# Designing a minibinder against a bacterial DinB-like protein

The target is a DinB-like domain-containing protein from bacteria.

Target sequence: MEPWLRPDDAEAADPTEYHFLDLFKSLEQAFYWLREHLEATPADALWWEPAPGIPSIGSRIHHVICSSERLATYAFSRNPDYEALAAEAQHDWTLPEPLPSKEDLLADLEALHEGIRQRLRLLAPDALYRQRYVGRRRIPVRRSTILHHIAEHAAYHAGQLILVLRLWQAHHPRRADA

Its binding site spans helices and adjoining loops, mixing hydrophobic side chains with several arginines. The starting design is a helical minibinder of 68 residues that meets this site with helices 1 and 4.

Starting sequence: SLYPLVALSLEDFGDEFSEEAKSGLEQIKQAAESGASSEEVREMIERLRDNADDDQGRHVAKVLLEAA

All structures and effects on binding described here are inferred by computation, not observed in experiments. Each step makes substitutions in the current lead, the best binder so far, and is compared with it. Residues numbered 76 or higher belong to the target, and lower numbers refer to the binder.

## Step 1

Q: What happens on changing the binder's phenylalanine 13 to tyrosine, in helix 1?

A: The substitution is predicted to stabilize the complex greatly, and this design becomes the current lead. Both rings lie against the target's Phe76, Leu122 and Leu123. Where phenylalanine simply rests on Arg119, tyrosine hydrogen-bonds to its backbone. The hydroxyl probably adds a polar anchor while preserving the aromatic fit.

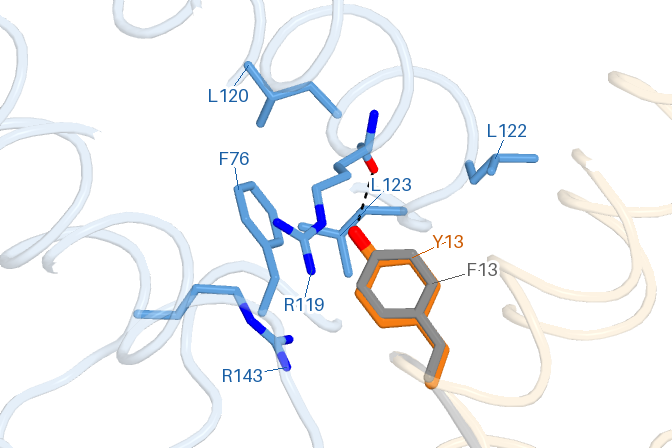
Phenylalanine 13 to tyrosine, with the old side chain gray, the new one orange, and target residues including Phe76, Arg119, Leu122 and Leu123 blue. Only one of the repeated predictions is pictured each time, with dashes for its possible hydrogen bonds; the discussion ignores those that don't recur across predictions.

## Step 2

Q: What follows from changing aspartate 12 to leucine, aspartate 55 to asparagine and alanine 68 to methionine?

A: The result is a predicted gain, and all three are carried forward. In helix 1, Leu12 gives up a salt bridge to the target's Arg119 but packs against it and Phe76. In helix 4, Asn55 replaces a negative charge near the target's Asp126 with a hydrogen bond to it. Loop position 68 has no lasting contact either way. Relief of charge repulsion is a plausible cause, though no substitution is isolated.

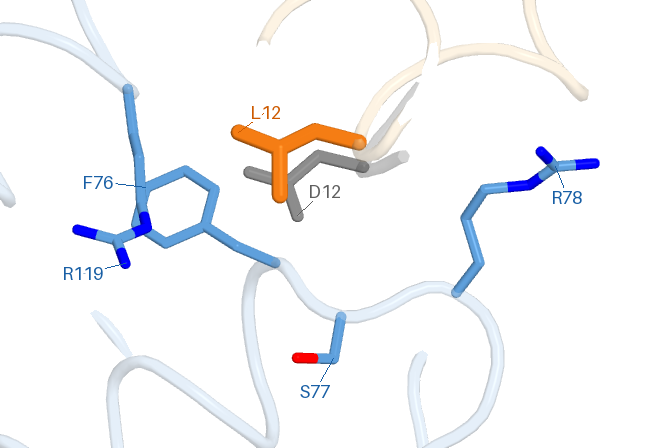
Aspartate 12 to leucine, beside the target's Phe76, Arg78 and Arg119.

## Step 3

Q: How does changing leucine 8 to valine, in helix 1, affect the design?

A: It is predicted to weaken binding, so Leu8 stays. Leucine reaches the target's Gln118 and Leu122, whereas valine reaches only Leu122. The shorter side chain probably covers less surface, and valine also suits helices less well.

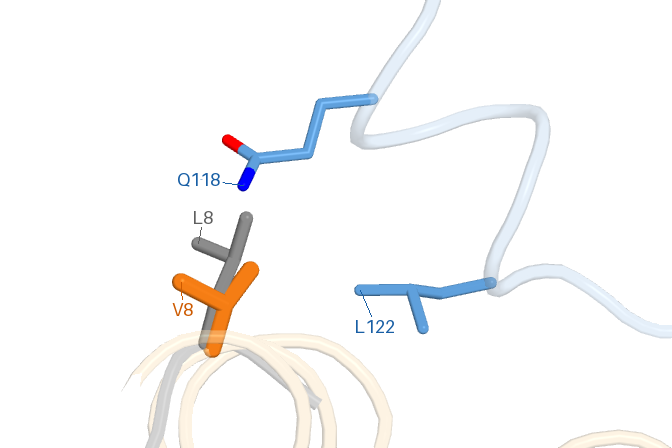
Leucine 8 to valine, with the target's Gln118 and Leu122.

## Step 4

Q: What about leucine 12 to isoleucine, tyrosine 13 to glutamine and glutamate 16 to lysine, all in helix 1?

A: This variant is expected to be a much weaker binder and is dropped. Ile12 keeps leucine's partners, but Gln13 retains only the target's Leu123 and loses the backbone hydrogen bond. Lys16 puts a positive charge beside the target's Arg130, where glutamate forms a salt bridge. Lost packing and repulsion may both contribute.

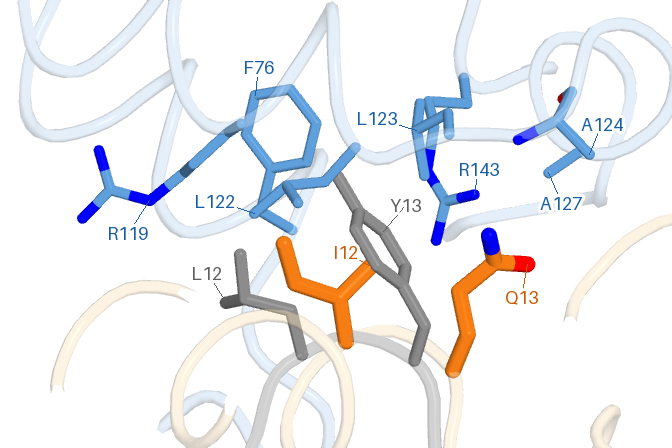
Tyrosine 13 to glutamine and leucine 12 to isoleucine, near the target's Phe76, Arg119, Leu122 and Leu123.

## Step 5

Q: What is the effect of changing glutamate 20 to lysine, in helix 2?

A: It is predicted to be harmless but no advantage, so the current lead stands. Neither side chain keeps contact with the target, which probably explains why reversing the charge matters so little.

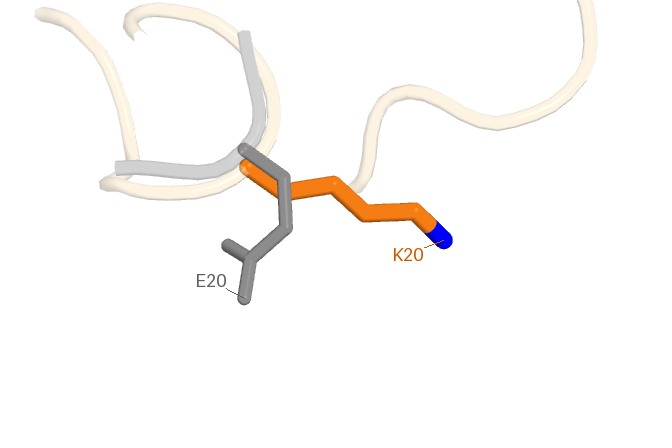
Glutamate 20 to lysine, with no target residue near enough to draw.

## Step 6

Q: How does the design fare on changing aspartate 15 to asparagine, glutamate 16 to proline and glutamate 66 to alanine?

A: There is a large predicted loss, and none is kept. Positions 15 and 16 lose their salt bridges to the target's Arg78 and Arg130, while position 66, in helix 4, gives up only a glancing contact with Arg121. The binder's Tyr13 also loses its hydrogen bond and much of its packing. Proline may distort helix 1, but its effect cannot be separated from the others.

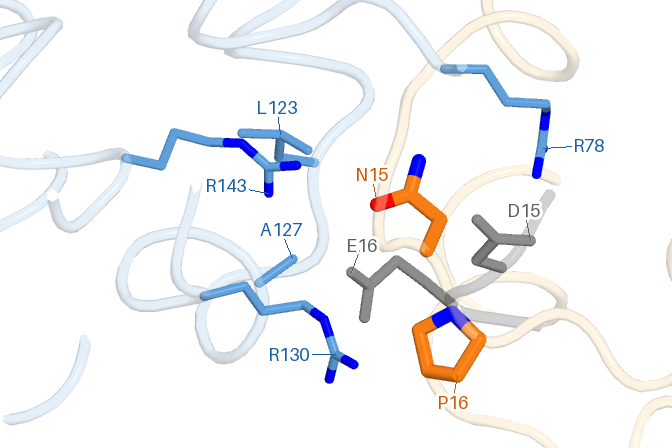
Aspartate 15 to asparagine and glutamate 16 to proline, near the target's Arg78, Arg130 and Arg143.

## Step 7

Q: What does tyrosine 13 to glutamine do on its own?

A: It is predicted to destabilize the complex greatly, so Tyr13 remains. Glutamine only grazes the target's Leu122 and Leu123, losing both Phe76 and the bond to the Arg119 backbone. A flexible amide apparently cannot replace the ring on this hydrophobic patch, and this alone could account for step 4.

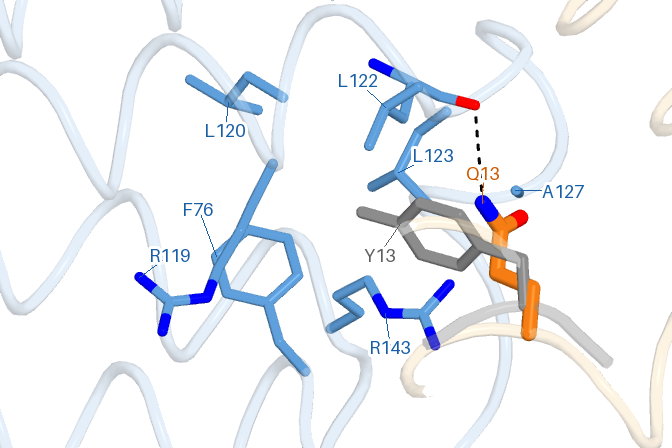
Tyrosine 13 to glutamine, among the target's Phe76, Arg119, Leu122 and Leu123.

## Step 8

Q: What comes of changing glutamine 56 to glycine, in helix 4?

A: The substitution is predicted to be harmful and is set aside. Gln56 hydrogen-bonds to the target's backbone at Leu122 and Ala124 and lies against Leu123 and Ala124. Glycine merely brushes Ala124, and the binder's Tyr13 shifts its hydrogen bonding to the vacated backbone residues, leaving Phe76. Glutamine seems to secure the place where the target's helix gives way to a loop.

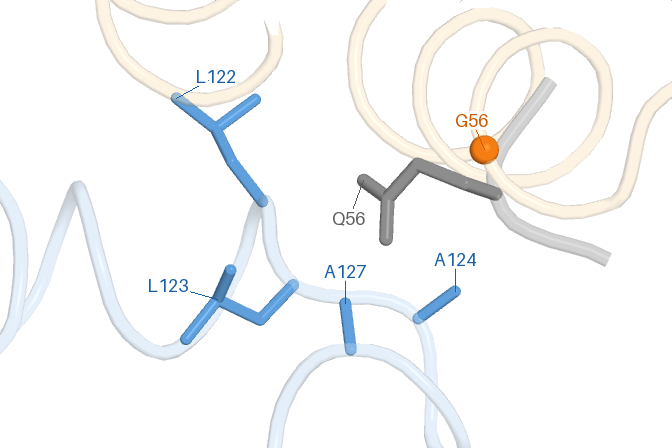
Glutamine 56 to glycine, beside the target's Leu122, Leu123 and Ala124.

## Step 9

Q: What results from changing glutamate 16 to glutamine?

A: Predicted binding is about the same, and the current lead keeps Glu16. Glutamine loses the salt bridge to the target's Arg130 and the contact with Ala127, but rests against Arg130 and hydrogen-bonds to Arg143. These contacts appear to compensate, suggesting that a negative charge is not essential here.

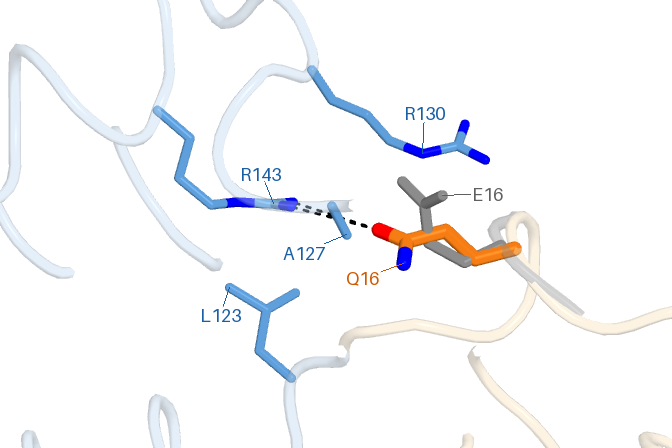
Glutamate 16 to glutamine, with the target's Ala127, Arg130 and Arg143.

## Step 10

Q: How do leucine 8 to valine, glutamate 16 to tyrosine and glutamine 56 to methionine work together?

A: They are predicted to weaken binding greatly and are discarded. Val8 again misses the target's Gln118. Tyr16 trades its predecessor's salt bridge for contacts like those of Gln16. Met56 preserves packing on the target's Leu123 and Ala124 but forms no backbone hydrogen bonds. Their absence may compound the cost of valine seen in step 3.

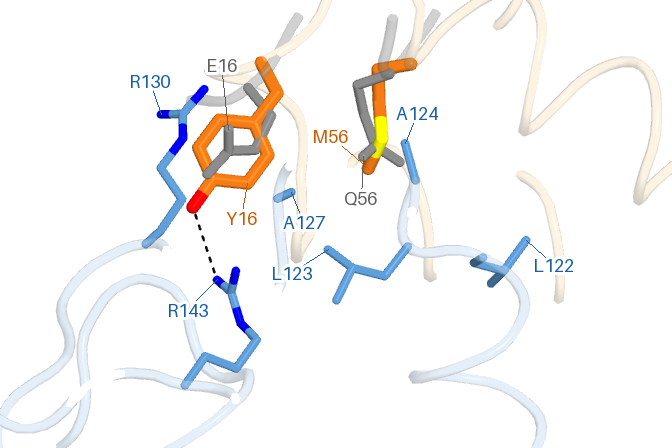
Glutamine 56 to methionine and glutamate 16 to tyrosine, near the target's Leu123, Ala124, Arg130 and Arg143.

## Step 11

Q: What happens with leucine 2 to isoleucine, serine 9 to alanine and glycine 14 to glutamine, all in helix 1?

A: The set is predicted to strengthen binding, and all three enter the current lead. Position 2 still has no persistent target contact. Ala9 sits against the target's Leu122, as serine does, and Gln14 packs against Arg78, which glycine scarcely reaches. The binder's Glu16 also regains a salt bridge to Arg143, and Val63 a contact with Leu122. Added packing and a steadier helix are plausible reasons, since both alanine and glutamine favor helices, but the credit cannot be divided.

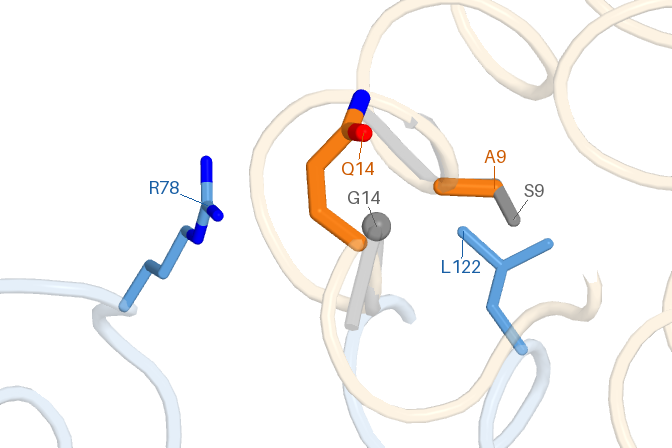
Serine 9 to alanine and glycine 14 to glutamine, with the target's Arg78 and Leu122.

## Step 12

Q: What about glutamate 11 to alanine, leucine 12 to aspartate and glutamine 56 to histidine?

A: Together they are predicted to be harmless, with no clear gain, so none is adopted. Position 11, in helix 1, only skims the target's Arg78 either way, and Asp12 restores the salt bridge to Arg119. His56 keeps glutamine's backbone hydrogen bonds and packing and also reaches Ala127. Histidine therefore looks able to fill glutamine's role, although offsetting effects remain possible.

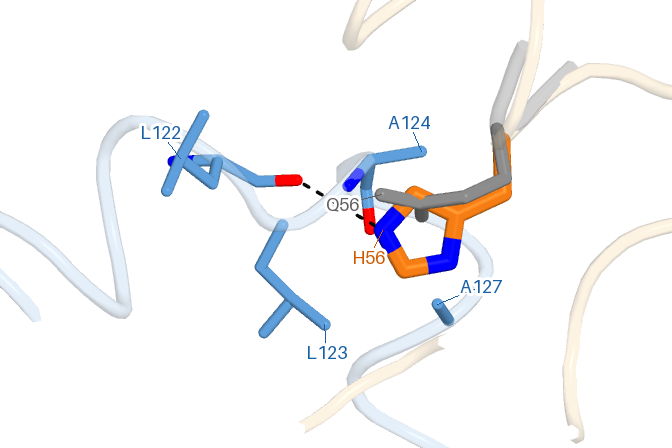
Glutamine 56 to histidine, beside the target's Leu122, Leu123, Ala124 and Ala127.

## Step 13

Q: What is the effect of changing histidine 59 to phenylalanine, in helix 4?

A: The variant is expected to be a weaker binder, so His59 stays. Phenylalanine still lies against the target's Leu122, Leu123 and Ala124 and adds Pro125, but cannot make histidine's hydrogen bonds to the Arg121 and Leu123 backbone. Those bonds seem to be worth more than the extra packing.

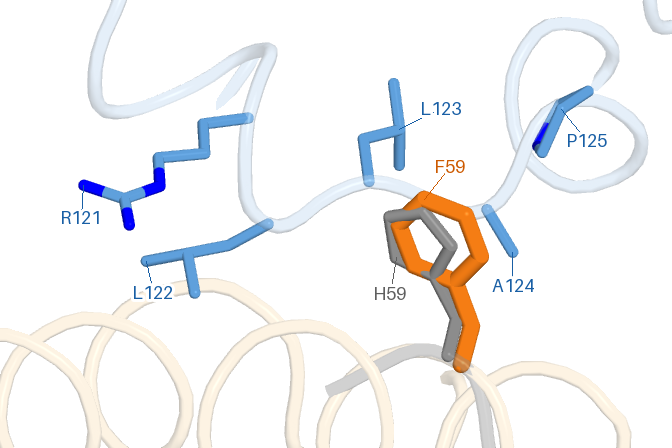
Histidine 59 to phenylalanine, along the target's Arg121 through Pro125.

## Step 14

Q: What follows from tyrosine 13 to isoleucine, aspartate 15 to glutamine and glutamate 16 to arginine?

A: The predicted loss is large, and the current lead is unchanged. The variant cannot be placed reliably on the target, so its contacts offer no explanation. Plausibly, it suffers from losing the aromatic ring and the acidic partners of the target's Arg78, Arg130 and Arg143, while adding positive charge near them.

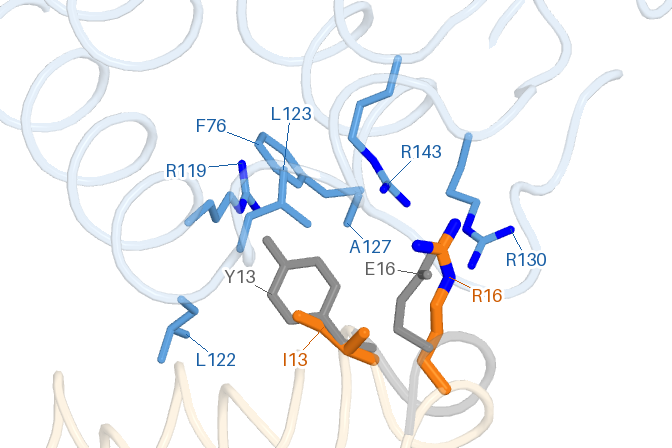
Tyrosine 13 to isoleucine and glutamate 16 to arginine, with the target's Phe76, Leu123, Arg130 and Arg143.

## Step 15

Q: How does the design respond to leucine 5 to isoleucine, leucine 12 to isoleucine and glutamine 56 to valine?

A: The combination is predicted to be very harmful and is not kept. In helix 1, Ile5 still meets the target's Leu122, and Ile12 adds Leu122 to its contacts with Phe76 and Arg119. Val56, however, loses all of glutamine's contacts, and the binder's Tyr13 shifts as in step 8. That resemblance points toward position 56, though the isoleucines may also contribute.

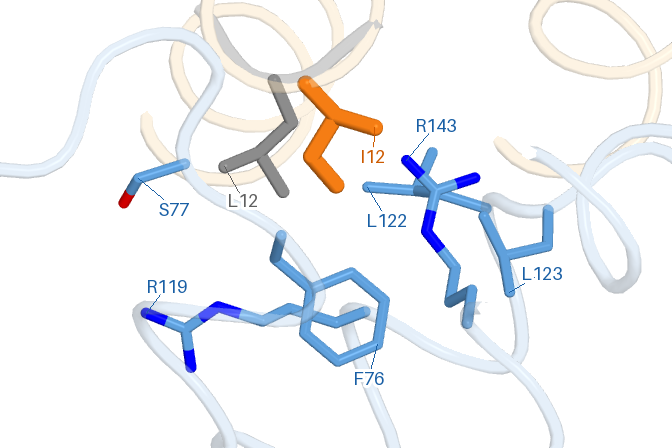
Leucine 12 to isoleucine, near the target's Phe76, Arg119 and Leu122.

## The resulting design

The best design comes from step 11 and carries the substitutions of steps 1, 2 and 11. It is expected to be a much stronger binder than the start, and its interface is modelled with confidence.

Final sequence: SIYPLVALALELYQDEFSEEAKSGLEQIKQAAESGASSEEVREMIERLRDNADDNQGRHVAKVLLEAM

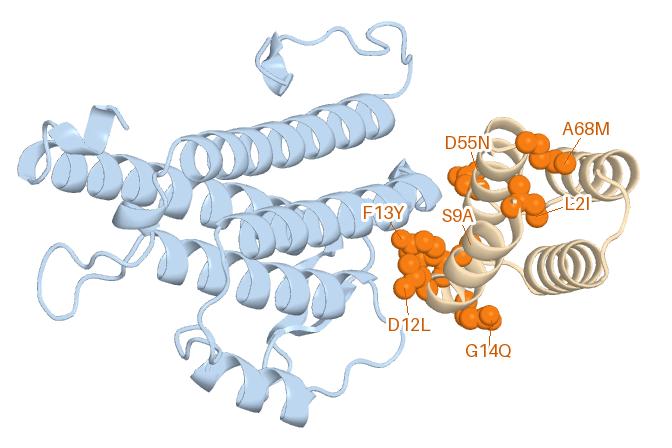
The whole final complex, with the target pale blue, the binder pale orange and side chains that differ from the start as orange spheres.

## What this target wants from a binder

On helix 1, the predictions favor tyrosine at position 13, pairing a ring against the target's Phe76, Leu122 and Leu123 with a hydrogen bond to the Arg119 backbone. The binder's Leu5, Leu8 and Ala9, with Val63 from helix 4, gather around Leu122, and leucine is preferred to valine at position 8. Position 12 appears to accept leucine or aspartate.

On helix 4, they favor side chains that hydrogen-bond to the target's backbone from Arg121 to Ala124: glutamine or possibly histidine at 56, and histidine at 59. Among the charged target residues, the favored design sets neutral Asn55 beside Asp126, Gln14 and Asp15 beside Arg78, and Glu16 beside Arg130 and Arg143, where glutamine does about as well.

The predictions argue against removing the ring at 13 or the hydrogen-bonding groups at 56 and 59. Positive charge or proline at 16 also looks risky, although that evidence comes only from combined substitutions.